Student: A tyrosine juts from a helix of the bacterial transcriptional regulator PadR, our target. What surrounds it, and how does this 87-residue minibinder meet it?

Target: MDPDKYNTLRKGLLEFLILGIVSSGRVYVAEMMQRLSKTDFATQEGTLYPLLSKMRREQLLDYEWQESETGPPRKYYKLAAAGRKQLAEFREYWKSLTSLIDELGKPSCK

Starting binder: SLYEDFEDLIDDLLRQIRMIIRRNPGSPERALRQLDELEAHLLRIVRDMDIDDDDDDEVLLRARALAAIRFILSFFRRRVERLAAAS

Folding the sequences together gives this model.
Amino acid sequence: MDPDKYNTLRKGLLEFLILGIVSSGRVYVAEMMQRLSKTDFATQEGTLYPLLSKMRREQLLDYEWQESETGPPRKYYKLAAAGRKQLAEFREYWKSLTSLIDELGKPSCK
Amino acid sequence: SLYEDFEDLIDDLLRQIRMIIRRNPGSPERALRQLDELEAHLLRIVRDMDIDDDDDDEVLLRARALAAIRFILSFFRRRVERLAAAS
Repeated sequence: MDPDKYNTLRKGLLEFLILGIVSSGRVYVAEMMQRLSKTDFATQEGTLYPLLSKMRREQLLDYEWQESETGPPRKYYKLAAAGRKQLAEFREYWKSLTSLIDELGKPSCK
Repeated sequence: SLYEDFEDLIDDLLRQIRMIIRRNPGSPERALRQLDELEAHLLRIVRDMDIDDDDDDEVLLRARALAAIRFILSFFRRRVERLAAAS
């Protein structure tokens, strides 16, 4: 599949994919990147870091620092209450959108 | 905003520096190595951030963030070195 075909839609969906990733448990940024790299949503940390900062400012995510004996401290993210709500609302919206596409595509029969 | 993203990054940097120094009180070599790794990582993040190259304010803001990272880490690197030399 041409990765550019749905580029605008992909950019708009990345936030919700991040909510989905962290909904299963706390996640380091490197783990997020690894999981996204196996999909059409591969991204760089230069894109991901500002998005995570924005989502924390919007109170969708929380984070904690993990000290490391061998390297700099690492941040891991977890879902905040508002993030859980937004993910649930998006799942319902996505379900209704797919139903609407099917409904509007039906032939007009009598 | 980009300004808020850089503010958050500098706050993270200062927090990480404090954690590195606190956790390596008898090991200036480990502290310095971790400060170097942190600097390389944050410089890469800032250089790779998506800015509008035609927006002079965004171009300047990224340049100031890069300079701030280098300045802050140079200051704390020198502090670690001075404390090691005094012991």

Tutor: That is the target's Tyr49. Its helix also carries Pro50, Arg56 and Arg57, while nearby strands present Trp65 and Lys75, and a loop holds Pro72 and Pro73. The binder covers this surface mainly with its first two helices. All structures and binding effects here are computed predictions, not laboratory measurements. Each candidate mutates the parent, meaning the best binder so far.

Student: Binder Asp8, in helix 1, rests against target Ser53 and forms salt bridges with Arg56 and Arg57. True or false: with D8Q, the binder no longer binds as well as the parent.

Tutor: True, it is predicted to bind far less well, and no reliable pose emerges. Neutral glutamine probably cannot replace a negative charge beside two arginines. The parent stays.

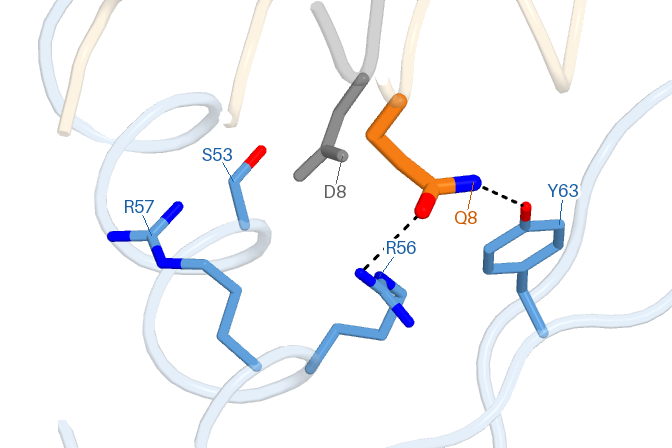
D8Q near target Ser53, Arg56 and Arg57, with the old side chain gray, the new one orange and target residues blue. The close-ups each come from a single predicted structure, whose polar contacts are dashed; some don't hold up in repeat predictions, and the text doesn't count them.

Student: Binder Gln34, in helix 2, touches target Gly71. Is Q34M a gain or a loss?

Tutor: A predicted gain. Methionine lies against both Thr70 and Gly71 of the target, so its flexible, nonpolar chain may fit this loop better. This candidate becomes the parent.

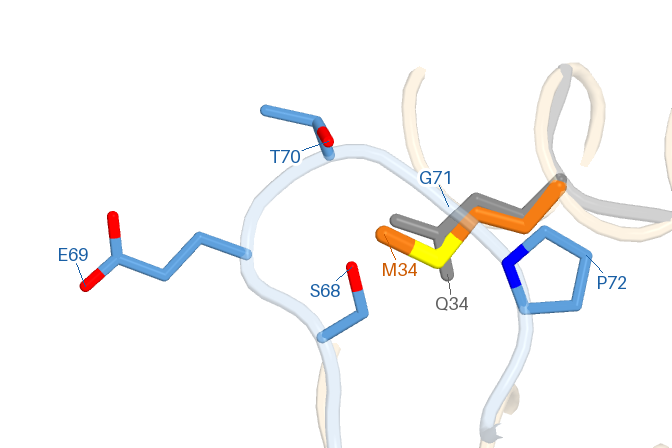
Q34M beside target residues Ser68 through Pro72.

Student: I only have budget for improvements. Binder Gln16 packs against target Trp65 and Pro73 and hydrogen-bonds to that proline's backbone. Does Q16M qualify?

Tutor: It doesn't; predicted binding is flat. Methionine keeps the packing without the hydrogen bond, suggesting the bond adds little. The parent keeps glutamine.

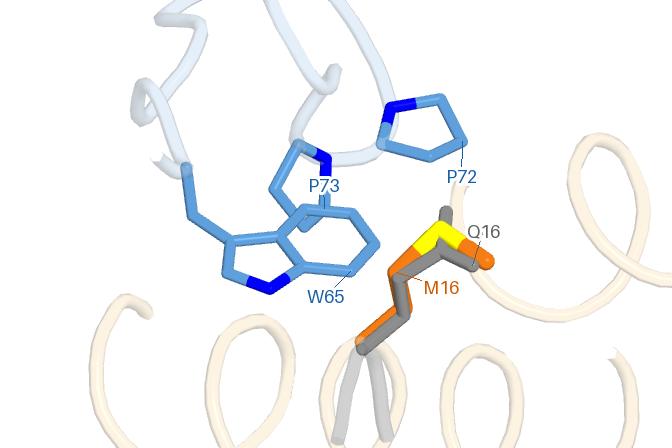
Q16M with target Trp65, Pro72 and Pro73.

Student: Binder Ser74, in helix 3, has no lasting contact with the target. Should I worry that S74V might wreck binding?

Tutor: No, it is expected to leave binding alone. Valine makes no lasting contact either, which probably explains why. It is not carried forward.

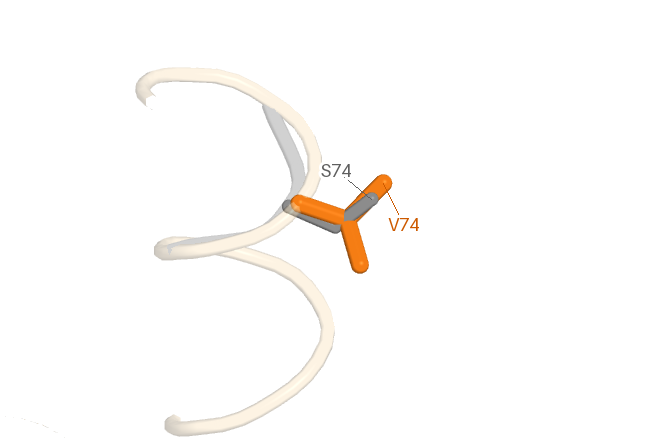
S74V, with no target residue close enough to draw.

Student: Take D8H, R23Y, I45N and M49F together. Binder Asp8 pairs with the target's arginines, and binder Arg23 with target Glu67. Binder Ile45 touches target Glu45 and Tyr49, while Met49, in a binder loop, touches target Gly46 and Pro50. Does this candidate outperform the parent?

Tutor: No, it underperforms badly in the prediction and is dropped. Without a dependable pose, its contacts cannot be read. Losing Asp8 could suffice, given D8Q, but the other mutations may contribute.

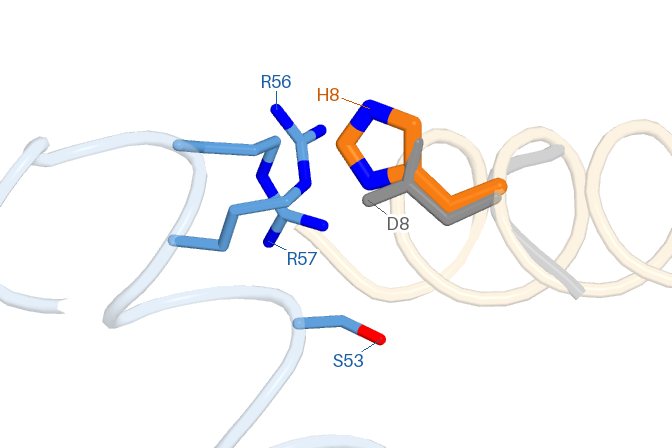
D8H near target Ser53, Arg56 and Arg57, with the candidate laid onto the parent's pose.

Student: D8G, I45V and M49I revisit three of those positions, and D50E changes a binder loop residue that only grazes target Lys11 and Gly46. True or false: this combination binds less well than the parent.

Tutor: True, modelled binding is far worse, so the parent stays. Binder Val45 and Ile49 keep their predecessors' partners, Glu50 has no steady one, and Asp5 gains a hydrogen bond to target Ser53. Binder Gly8 merely brushes target Tyr49. The missing arginine salt bridges are a likely cause, and glycine may also loosen the helix.

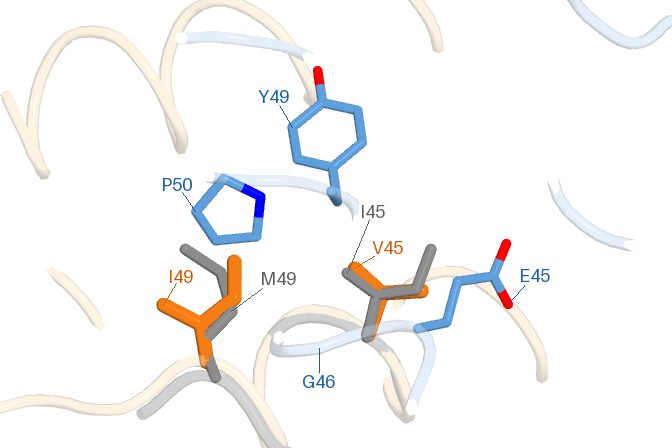
I45V and M49I with target Glu45, Gly46, Tyr49 and Pro50.

Student: Binder Leu9, in helix 1, leans on target Tyr49. Would you call L9K a gain or a loss?

Tutor: A large predicted loss, with no trustworthy pose. Lysine presumably puts a charge where the aromatic ring favors a nonpolar neighbor. Leucine stays.

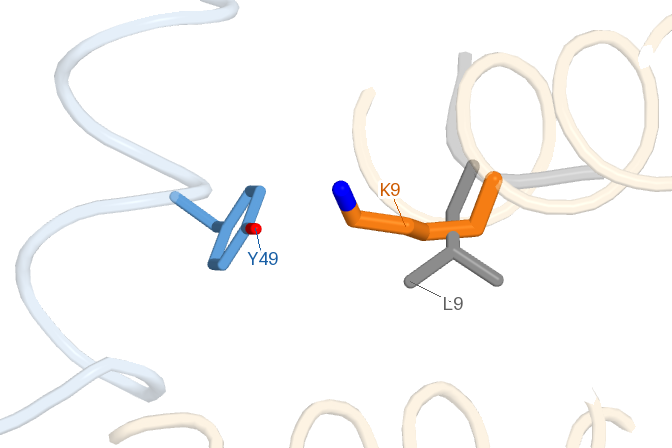
L9K beside target Tyr49.

Student: Consider R15T, L38V, D48E and A67D. Binder Arg15 touches target Trp65, and binder Leu38 touches target Pro72. The binder's Asp48, ending helix 2, has a backbone hydrogen bond with target Gln44, while its Ala67, in helix 3, has no steady contact. Does this set earn a place in my budget?

Tutor: It does; predicted binding goes up, making this the parent. Binder Thr15 and Val38 keep the same partners, and Asp67 still has none. Binder Glu48 lies against target Gln44 and hydrogen-bonds to the backbone of Glu45 and Gly46. Elsewhere, binder Asp8 and Leu9 gain backbone hydrogen bonds to target Tyr49, and target Pro72 gains binder Met34 as a neighbor while losing Ile20. Glutamate's longer reach may help it cap the start of the target helix, but no single mutation can be credited.

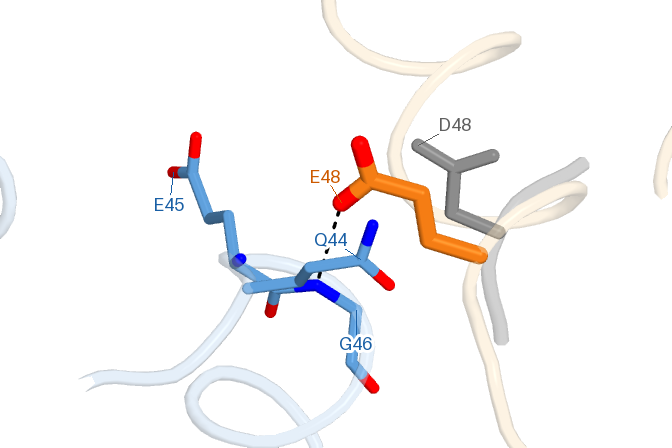
D48E with target Gln44, Glu45 and Gly46.

Student: Binder Asp5 touches target Pro50 and forms a salt bridge with Arg57. I'm worried D5S might wreck binding. Should I be?

Tutor: No, computed binding is about the same, and the parent stays. Serine still touches Pro50, while binder Glu7 picks up a salt bridge to target Arg57 and binder Glu4 a backbone hydrogen bond. These neighbors may compensate.

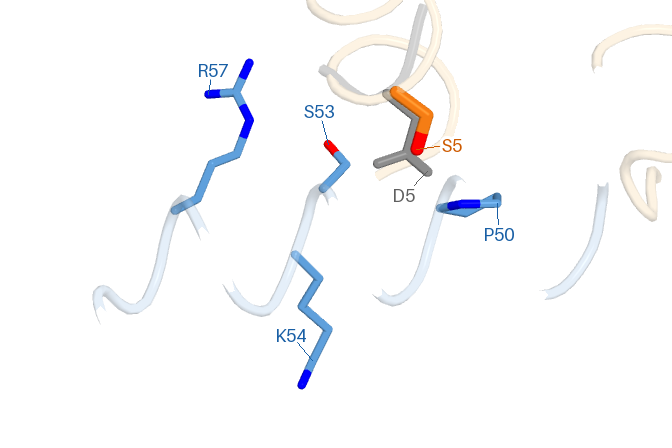
D5S near target Pro50, Ser53 and Arg57.

Student: Binder Arg30, in helix 2, hydrogen-bonds to the backbone of target Glu69. Does R30N outperform the parent?

Tutor: No, they are predicted to perform alike, so arginine stays. Asparagine makes no steady contact, but binder Arg33 now bonds to the backbone of target Thr70, perhaps offsetting the loss.

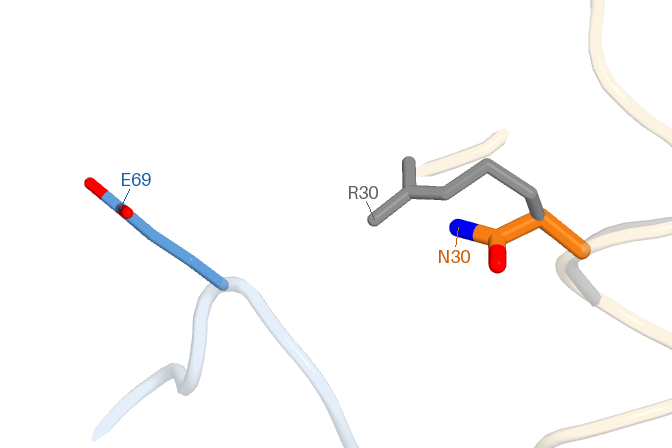
R30N near target Glu69.

Student: Now D5T, D8N, R23F and V38Y. Binder Asp5, Asp8 and Arg23 make the salt bridges we have discussed, and binder Val38 touches target Pro72. True or false: this candidate falls short of the parent.

Tutor: True, and by a wide predicted margin, so it is dropped. All four new residues still contact the target, but those salt bridges vanish, and binder Met19 leaves target Glu67. Asparagine is close to aspartate in shape, which again hints that charge matters at position 8, though the effect is not isolated.

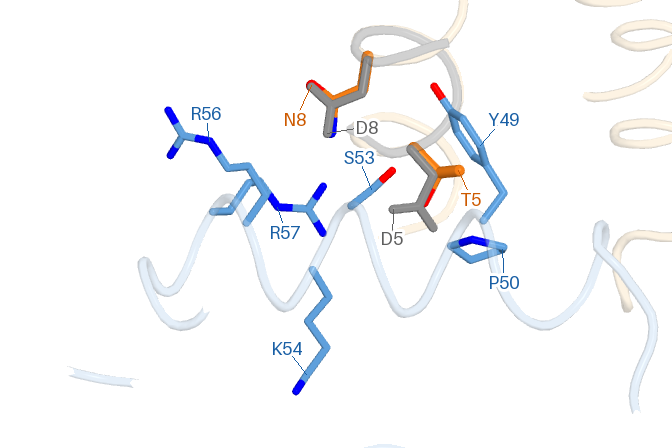
D8N and D5T with target Tyr49, Pro50, Arg56 and Arg57.

Student: Binder Asp12, in helix 1, hydrogen-bonds to target Tyr49, touches Trp65 and pairs with Lys75. Binder Thr15 also touches that tryptophan, while binder Glu48 and Met49 meet the start of the target helix. Is D12Y with T15L, E48S and M49L a gain or a loss?

Tutor: A large loss in the prediction, so the parent stays. Binder Tyr12 lies against target Trp65 and Lys75 without the hydrogen bond or salt bridge. Both leucines keep the old partners, and binder Ser48 holds only the backbone of target Gly46. Target Tyr49 gains a bond from binder His41 but loses those to the binder's backbone, and target Arg56 loses binder Asp8. This eroded polar network may explain the drop.

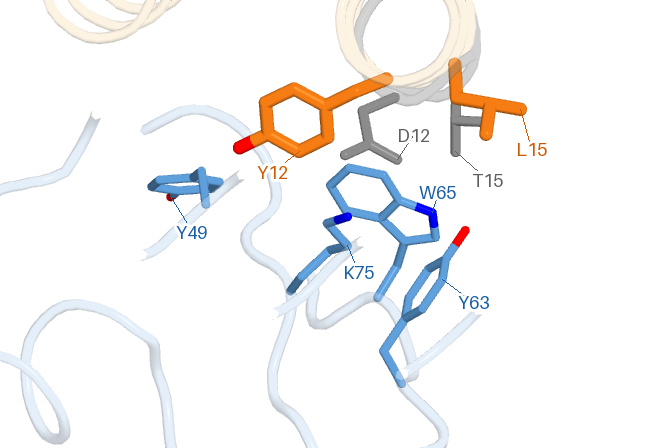
D12Y and T15L with target Tyr49, Trp65 and Lys75.

Student: Binder Val38, in helix 2, sits against target Pro72. If I pay only for better binding, does V38I qualify?

Tutor: It doesn't; modelled binding is level. Isoleucine touches the same proline, and its extra carbon apparently adds little. Valine stays.

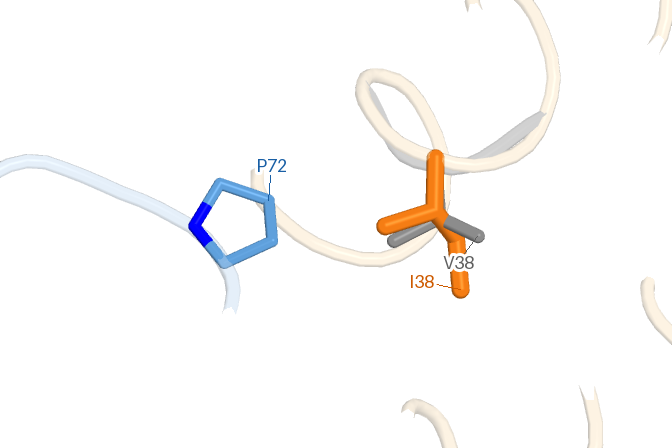
V38I beside target Pro72.

Student: E4V changes a binder residue resting on target Arg57. With it come D12N and T15V, at positions facing target Trp65, and E48Y, at the position holding the backbone of target Glu45 and Gly46. Should I worry?

Tutor: Yes, binding is predicted to worsen greatly, and the parent stays. Both valines keep the old contacts, but binder Asn12 retains only target Trp65, and binder Tyr48 only a backbone bond with target Gln44. The binder's backbone bonds to target Tyr49 and its salt bridge to Arg56 disappear again. Two poor candidates now replace both Asp12 and Glu48 of the binder, so either or both may matter.

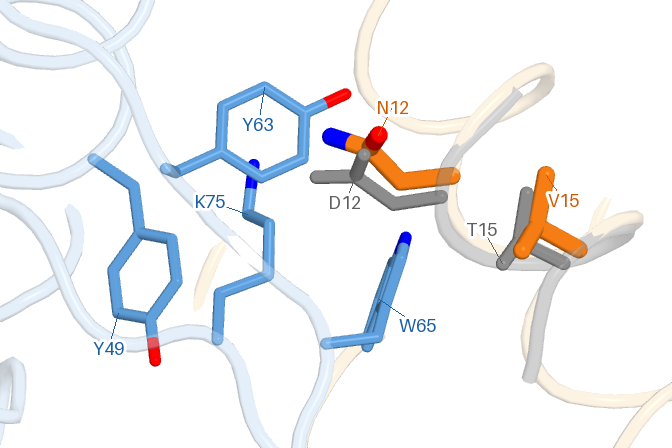
D12N and T15V with target Tyr49, Trp65 and Lys75.

Student: Binder Ile20, in helix 1, touches target Pro73. Does I20V beat the parent?

Tutor: No, their predicted binding is alike. Valine touches target Pro72 instead, seemingly an even trade between prolines. Isoleucine stays.

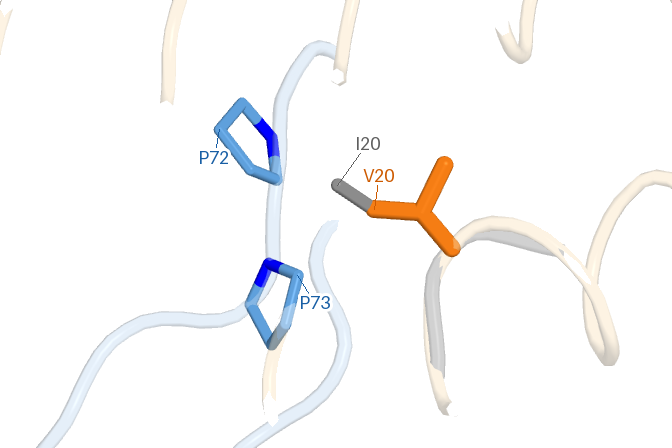
I20V with target Pro72 and Pro73.

Student: Take S1W, D5W, I20S and V38I. Binder Ser1 skims target Arg57, binder Asp5 meets target Pro50 and Arg57, and binder Ile20 and Val38 touch the target's loop prolines. True or false: this candidate binds less well.

Tutor: False; it is predicted to bind about as well, though the parent stays. Binder Trp1 has no steady contact, Ser20 only grazes the prolines, and Ile38 keeps its partner. Binder Trp5 covers target Tyr49 and Pro50, and binder Met49 also reaches that tyrosine. Added packing may balance the lost salt bridge.

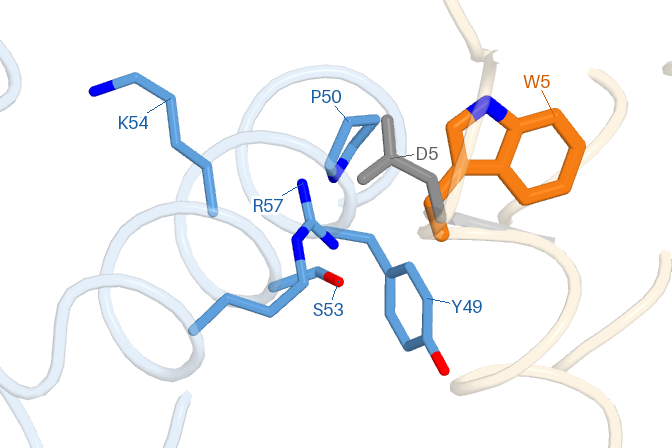
D5W near target Tyr49, Pro50 and Arg57.

Student: What about E4Q, D12Y, M19L and I45K? Binder Glu4 touches target Arg57, and binder Asp12 links target Tyr49, Trp65 and Lys75. Binder Met19 meets target Trp65, Glu67 and Pro73, while binder Ile45 meets target Glu45 and Tyr49. Gain or loss?

Tutor: A large predicted loss, and it is dropped. No reliable pose emerges, so contacts cannot explain it. Removing the binder's Asp12 and placing lysine near target Tyr49 are both plausible causes.

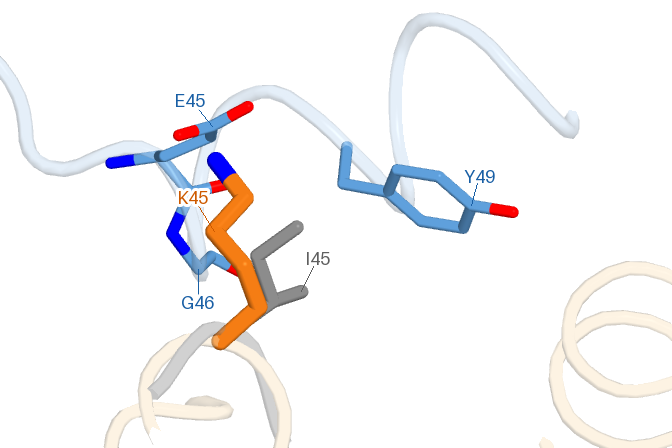
I45K near target Glu45, Gly46 and Tyr49, with the candidate laid onto the parent's pose.

Student: Which design is best overall?

Tutor: The one carrying R15T, Q34M, L38V, D48E and A67D. It is predicted to bind better than the start, with a confidently modelled interface.

Final binder: SLYEDFEDLIDDLLTQIRMIIRRNPGSPERALRMLDEVEAHLLRIVREMDIDDDDDDEVLLRARALDAIRFILSFFRRRVERLAAAS

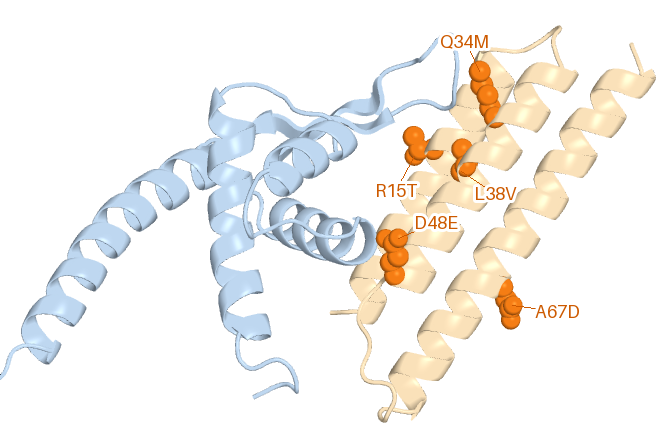
The final complex, with the target pale blue, the binder pale orange and side chains that differ from the start as orange spheres.

Student: So what does this target want from a binder?

Tutor: The predictions favor a first helix with aspartate at position 8 for target Arg56 and Arg57, nonpolar leucine at 9 for target Tyr49, and aspartate at 12 for target Tyr49 and Lys75. On helix 2, they favor methionine at 34 against the target loop, a nonpolar residue at 45, and glutamate at 48 reaching the target's backbone. Single mutations support positions 8, 9 and 34, whereas the case for 12, 45 and 48 rests on combinations.

Binder positions 5, 16, 20 and 30 appear tolerant, and 38 accepts valine or isoleucine. The predictions argue against removing the negative charge at 8 or 12, and against putting lysine beside the target's Tyr49.